# Side-chain replacements in a minibinder against lobster sperm motility kinase 2B-like

The target is sperm motility kinase 2B-like from Homarus americanus, possibly a single domain of it.

Target sequence: MSFCKGRTFIDILNHPKLLTAANIIQIYIAVARSLDEIHGQGVVHNDFKEDNVLIEENTADGSFTAHIIDFGLSTAVGELTNISGSPSDFPFYAPEILAGHPCHPKADVFSLGFTLNFVTETLLSDRHLKAWPPGTRQLFLDMLQQNPVDLPDLCEVIRRLESSLQQLICHSVIQSPPYIP

Starting binder sequence: SNAGKKKITPHEAMLFWQKIYILKFLAKQADRYIEDGEIEKARAKLEKFERRYEELAGEMDEFSSEGDPLLEGTEELADKVEKIAASLKKQIQ

Computed backbone of the complex, before any changes:
Amino acid sequence: MSFCKGRTFIDILNHPKLLTAANIIQIYIAVARSLDEIHGQGVVHNDFKEDNVLIEENTADGSFTAHIIDFGLSTAVGELTNISGSPSDFPFYAPEILAGHPCHPKADVFSLGFTLNFVTETLLSDRHLKAWPPGTRQLFLDMLQQNPVDLPDLCEVIRRLESSLQQLICHSVIQSPPYIP
Amino acid sequence: SNAGKKKITPHEAMLFWQKIYILKFLAKQADRYIEDGEIEKARAKLEKFERRYEELAGEMDEFSSEGDPLLEGTEELADKVEKIAASLKKQIQ
Repeated sequence: MSFCKGRTFIDILNHPKLLTAANIIQIYIAVARSLDEIHGQGVVHNDFKEDNVLIEENTADGSFTAHIIDFGLSTAVGELTNISGSPSDFPFYAPEILAGHPCHPKADVFSLGFTLNFVTETLLSDRHLKAWPPGTRQLFLDMLQQNPVDLPDLCEVIRRLESSLQQLICHSVIQSPPYIP
Repeated sequence: SNAGKKKITPHEAMLFWQKIYILKFLAKQADRYIEDGEIEKARAKLEKFERRYEELAGEMDEFSSEGDPLLEGTEELADKVEKIAASLKKQIQ
């Protein structure tokens, strides 16, 4: 791991600076976009999890950049991996990977869905979760379906996260106290 | 009773294993906080553990375990993690 800036999911979500509900969605979007760029190069990561992404906050504008790391298990689309094991021990791997099927970007969509659900359920406060639009967490469940053809592609994942972010921003503005004469 | 309960599918079991993995991580976080002397943070993690465990237990109860090694194995995994959390709760009493 050379020259990548940023903090792990665990570190940034537990850091002393309080992140808003919108900031967390912005981080999730950055991660999904970084993974989509990897897929655009014809590569399947195959080992996506919270330990394999670093999050950088850009101090100039407060945006986030994600750096996906550790490509030791990555493949071209259609290749096979040597990944094996019990699904109960490796719930973050797509079922088809553990079954020995050829690699496809949808396996990374499954692992991303698990990772986003995992950090959401373990690291975020109830206040963050209550602020999110209802469809936000349903997206993660849609990313965990058994059949890869039923999973959203990363473009759809990004669109749904962006929709949640826009709803948060619009809701926050509308809920500002009105002027009282 | 098991009357009218359905048989768990492999995919449903996998979703339970994901929840058990989350529970395991919450217990590890609590254990780490106990080691660091941060008892109130440990207590908060164990409270979250308890809520998630109760949800999981209720969901698994909708399935028949009679003669079903997949559900029985899943219940054993959940029991092991719950025992770890119970031990941690005793440490901070």

All structures and changes in binding described here are computed, and none has been checked by experiment.

## Helix 1 and the target's phenylalanines

Step 1 makes the replacement M14→F in binder helix 1, where the methionine rests on target P95 and F110. Computed binding falls sharply relative to the starting design. The phenylalanine keeps F110 and reaches target P87, P91 and Q146, but it leaves P95, and binder Q18 stops packing on P91. The rigid ring may fit poorly here and disturb its neighbor.

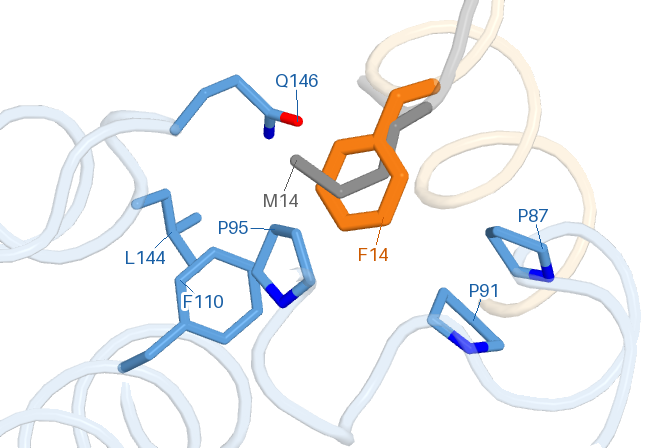
Binder M14→F near target P91, P95 and F110, with the old side chain in gray, the new one in orange and target residues in blue. Only one of the repeated predictions is pictured each time, with dashes for its possible hydrogen bonds; the text counts only contacts that most of the models share.

Step 2 tests F25→L on the starting design, whose F25 lies against target I10, F118 and T122. The variant ranks far lower and cannot be placed on the target with any confidence. There are no dependable new contacts to interpret, although leucine plausibly lacks the reach and flat face of the ring.

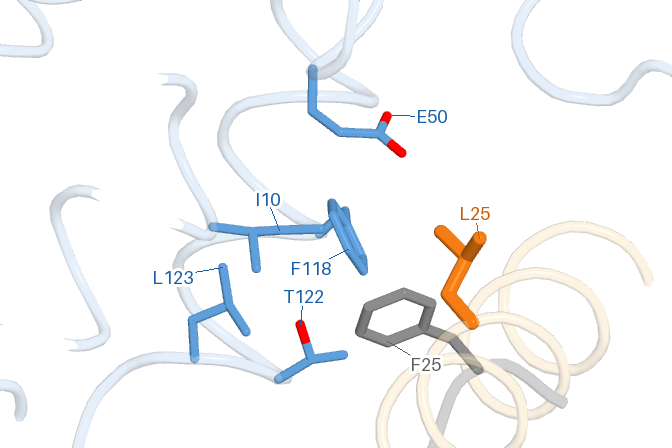
Binder F25→L with target I10, F118 and T122.

In step 3, I22→Y replaces a binder residue that packs on target F118, E121 and T122. The change is expected to reduce affinity. Tyrosine keeps those partners, adds target F114 and hydrogen-bonds to N117, while binder R52 gains a bond to the E121 backbone. However, binder Q18, K45 and K48 lose their bonds to the backbone of target P91, T122 and E121, respectively. The larger side chain probably wedges the surrounding surfaces apart.

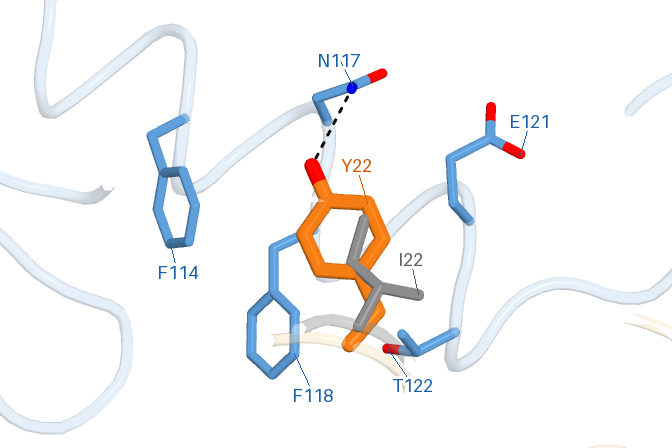
Binder I22→Y among target F114, N117, F118, E121 and T122.

Step 4 combines W17→N with F25→M. Binder W17 covers target P87 and S88, and F25 meets I10, F118 and T122. Computed binding goes down steeply. The asparagine touches only S88 and the methionine only F118, and binder Q18 loses its hold on target P91. Removing both rings likely leaves too little nonpolar surface buried, though the loss cannot be divided between them.

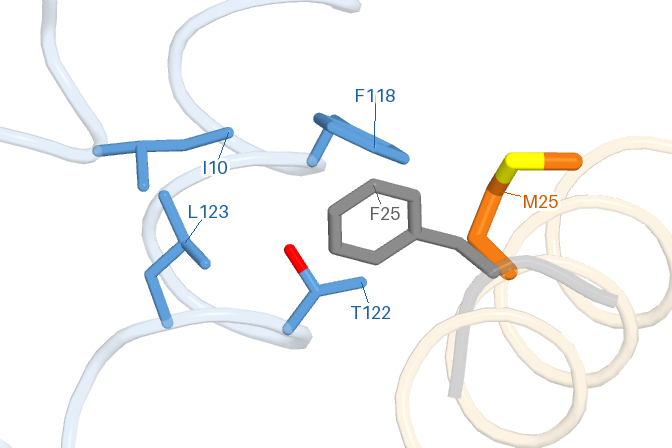
Binder F25→M with target I10, F118, T122 and L123.

## The P87 loop and the flanks of the interface

Step 5 introduces W17→F alone, again at the binder position over target P87 and S88. This variant ranks higher than the starting design and becomes the running best. Phenylalanine keeps both contacts, and binder M14 now also reaches P87. A smaller ring may sit more comfortably on this loop while still offering the flat face that proline packs well against.

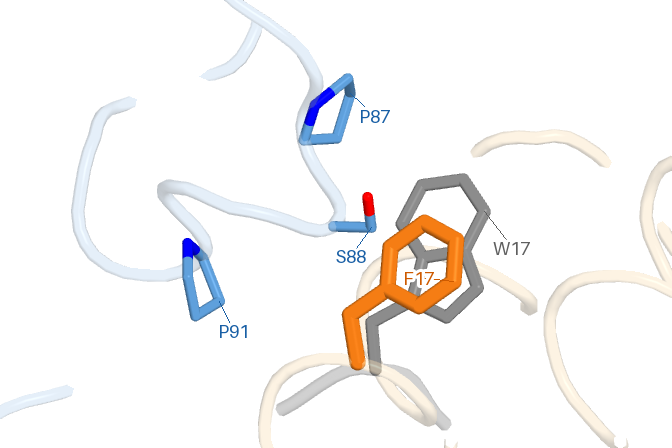
Binder W17→F beside target P87, S88 and P91.

Step 6 pairs L26→E with R52→W. Binder L26 packs on target T122, and R52, in helix 2, forms a salt bridge with target E121. The pair is predicted to destabilize the complex severely. Glutamate only grazes T122, tryptophan lies against E121 without offering a countercharge, and binder I22 loses contact with E121. Trading a positive charge for a negative one near this acidic residue is a likely cause, but neither replacement is tested alone.

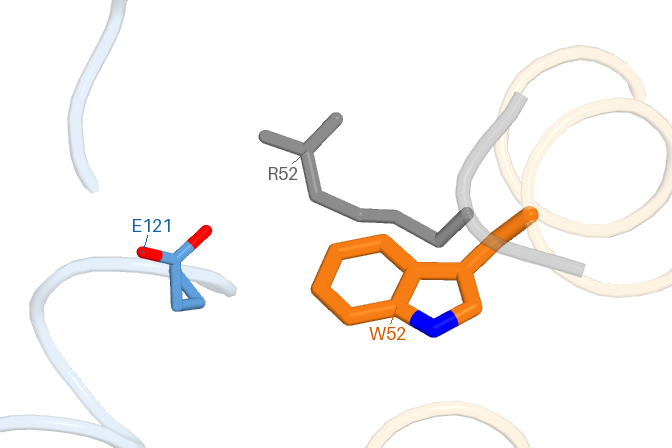
Binder R52→W next to target E121.

Step 7 applies H11→Y and Q29→F at opposite ends of binder helix 1. H11 hydrogen-bonds to the backbone of target L144 and packs on Q146, while Q29 merely brushes target N14, T122 and L123. Computed binding goes up, and both replacements enter the running best. Y11 bonds to the backbone of both L144 and Q146 and packs on Q145 and Q146. F29 settles on target I10, T122 and L123, as binder F25 gives up T122. The added backbone bond, the new hydrophobic cover or both could account for the gain.

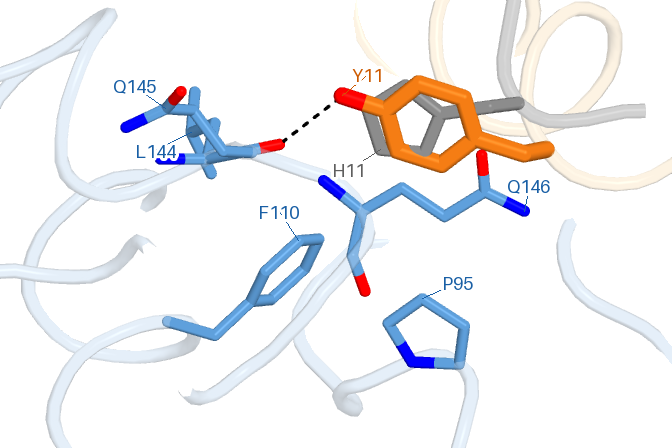
Binder H11→Y with target P95, L144, Q145 and Q146.

## The region around target F118 and E121

Step 8 returns to F25→L, now with F29 nearby and binder F25 packing only on target F118. The variant ranks well below the running best. Leucine touches both F118 and T122, but binder K48 stops packing on target E121, and binder R51 loses a salt bridge with target D126. Together with step 2, this suggests that the ring's shape matters at position 25 and that F29 cannot compensate for it.

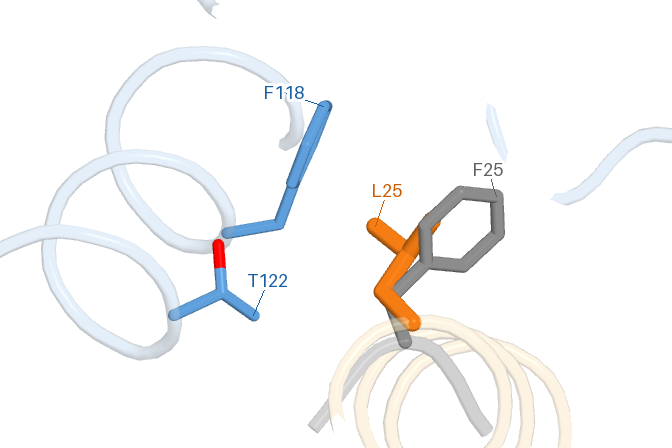
Binder F25→L against target F118 and T122.

Step 9 makes L26→R and K45→Y. Both original binder residues meet target T122, the leucine by packing and the lysine through a hydrogen bond to its backbone. A large reduction in affinity is expected. Arginine retains T122 and forms a salt bridge and a backbone hydrogen bond with target E121, whereas tyrosine finds no stable partner. Binder K48 loses its backbone bond and packing at E121, and the bridge from binder R51 to target D126 breaks. The arginine may compete with K48 for E121, although the tyrosine could also contribute.

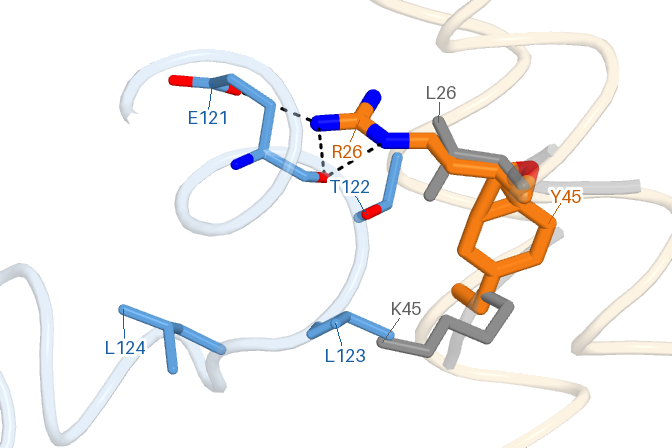
Binder L26→R and K45→Y with target E121, T122, L123 and L124.

In step 10, F17→M accompanies K48→W. Binder F17 sits on target P87 and S88, and K48 engages target E121 through packing, a salt bridge and a backbone hydrogen bond. Computed binding drops a long way. Methionine keeps only S88, and tryptophan shifts to target T122, L123, L124 and S125. The new packing apparently cannot make up for releasing P87 and the lysine's hold on E121, even though binder R52 picks up a bond to the E121 backbone.

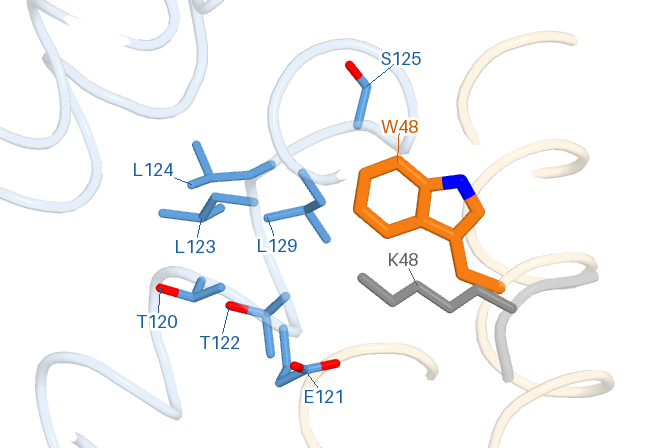
Binder K48→W along target residues T120 to S125.

Step 11 tries F17→N and K48→F, removing the same binder ring from target P87 and S88 and the same lysine from target E121. This combination ranks far lower than the running best. Asparagine reaches only S88, and phenylalanine only target S125. As in step 10, both the proline contact and a charge pair disappear, so the cost of each remains unresolved.

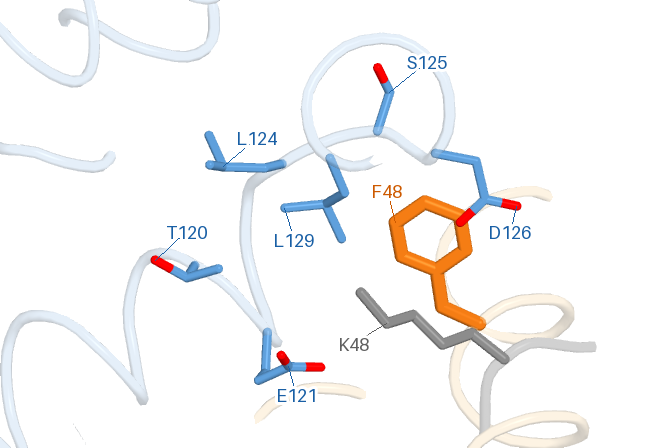
Binder K48→F with target E121, L124, S125 and D126.

## The proline-rich face and the T122 edge

Step 12 combines M14→I with G73→E. Binder M14 packs on target P95 and F110, while G73, in helix 3, has no persistent contact with the target. The pair is predicted to stabilize the complex and is carried forward. Isoleucine packs on target P95 and L98, and glutamate hydrogen-bonds to target S88. Binder Y11, Y21 and I22 also gain packing on target P95, F92 and F114, respectively. A compact residue at 14 may let helix 1 seat more closely, and glutamate favors a helix more than glycine does, but their contributions are not separated.

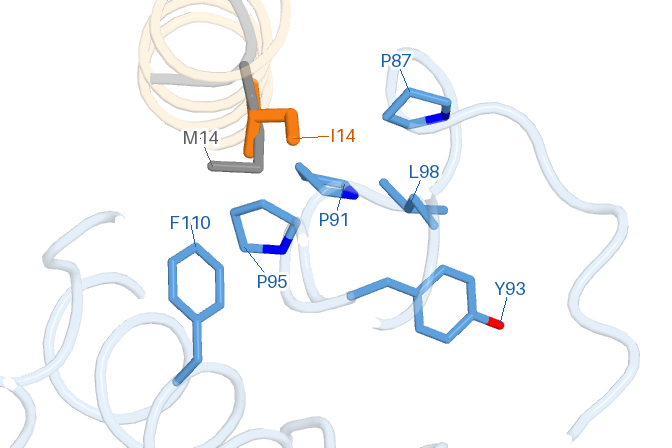
Binder M14→I near target P95, L98 and F110.

Step 13 tests Q18→R. Binder Q18 hydrogen-bonds to the backbone of target P91 and packs on P91 and F114. Computed binding goes down substantially. Arginine abandons P91, packs on target F110 and F114, and bonds to the L144 backbone. Binder Y11 loses its own bond to L144 and its packing on target P95 and Q145. The longer side chain seems to overshoot the glutamine's site and take over the tyrosine's partner.

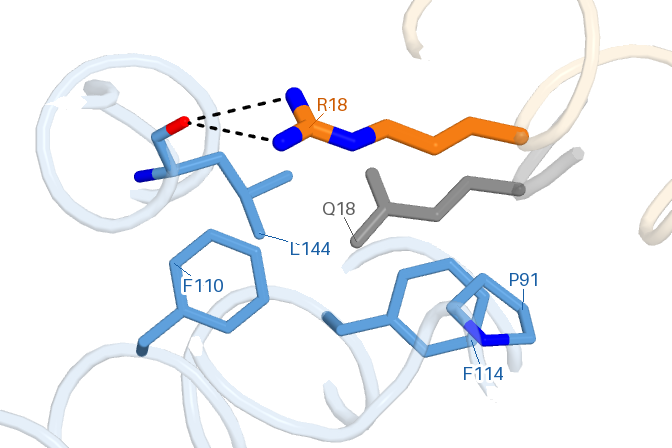
Binder Q18→R among target P91, F110, F114 and L144.

Step 14 makes K45→N, replacing the binder lysine that bonds to the backbone of target T122. The ranking is essentially unchanged, and the running best keeps K45. Asparagine makes no lasting contact with the target, so the lysine's bond probably contributes little. The drop in step 9 therefore more likely reflects R26 or the bulk of Y45 than the loss of this bond.

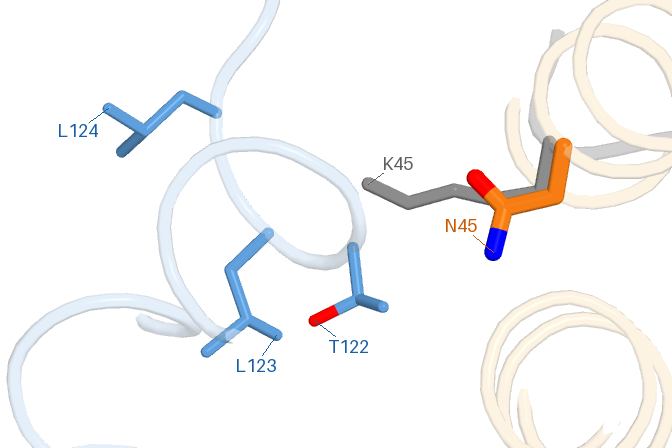
Binder K45→N beside target T122, L123 and L124.

Step 15 joins F25→Q with E73→R. Binder F25 packs on target F118, and E73 hydrogen-bonds to target S88. The two together are expected to reduce affinity. Glutamine touches F118 and T122, and arginine preserves a bond to S88, so the contacts alone do not explain the decline. Loss of the ring at 25 would fit the earlier steps, but the charge reversal at 73 may also matter.

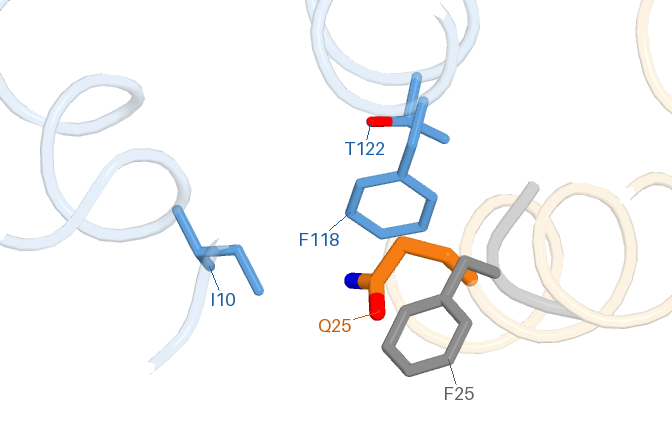
Binder F25→Q with target I10, F118 and T122.

Step 16 introduces F17→R at the binder position covering target P87 and S88. The variant ranks far lower. Arginine retains only P87, and binder Y11 shifts, losing its packing on target P95 and its backbone bonds to L144 and Q146 while bonding to the L141 backbone instead. A flexible, charged chain probably supports this part of helix 1 less well than a ring does.

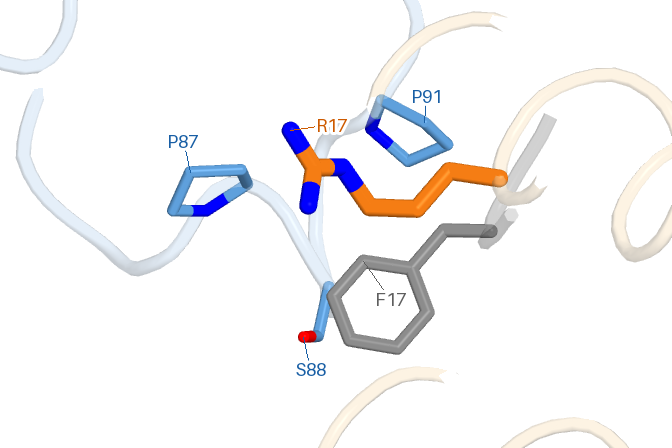
Binder F17→R near target P87, S88 and P91.

## The assembled interface

The best design overall comes from step 12 and carries H11→Y, M14→I, W17→F, Q29→F and G73→E. It ranks far higher than the starting design, and its interface is predicted with confidence.

Final binder sequence: SNAGKKKITPYEAILFFQKIYILKFLAKFADRYIEDGEIEKARAKLEKFERRYEELAGEMDEFSSEGDPLLEETEELADKVEKIAASLKKQIQ

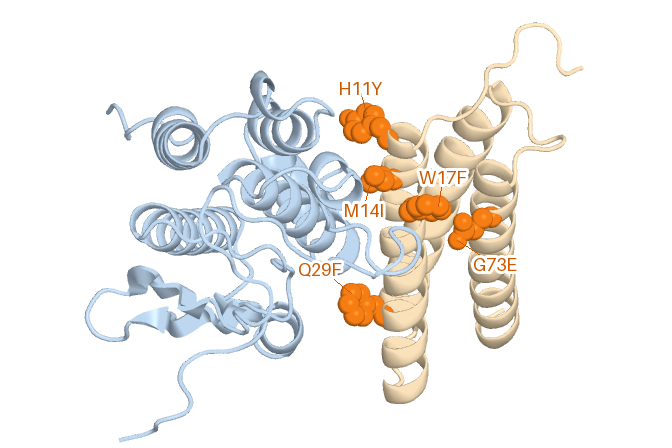
The final complex, with the target in pale blue, the binder in pale orange and the side chains that differ from the start as orange spheres.

The predictions favor a binder whose helix 1 presents a closely fitted, largely nonpolar face. Binder F17 covers target P87 and S88, and F25 rests on target F118; every variant with a nonaromatic residue at either position ranks lower. Between them, binder Y21, which is never varied, packs on target P91, F92, F114 and F118. Compact hydrophobic residues such as isoleucine suit binder positions 14 and 22, and glutamine at 18 suits the backbone of target P91. Binder Y11 at target L144 to Q146, F29 at target I10 and L123, and E73 at target S88 extend the interface, although each is favored only as part of a pair.

Beside this face, the models favor keeping binder L26 on target T122 and the positive charges of binder K48, R52 and R51 near target E121 and D126, while position 45 tolerates asparagine. They disfavor rings at 14 and 22 and arginine at 17 or 18. Within paired replacements, they also disfavor a charge at 26 and aromatic residues at 48 or 52. A new contact is of doubtful value wherever it displaces the hydrogen bonds that neighboring binder residues already make to the target's backbone.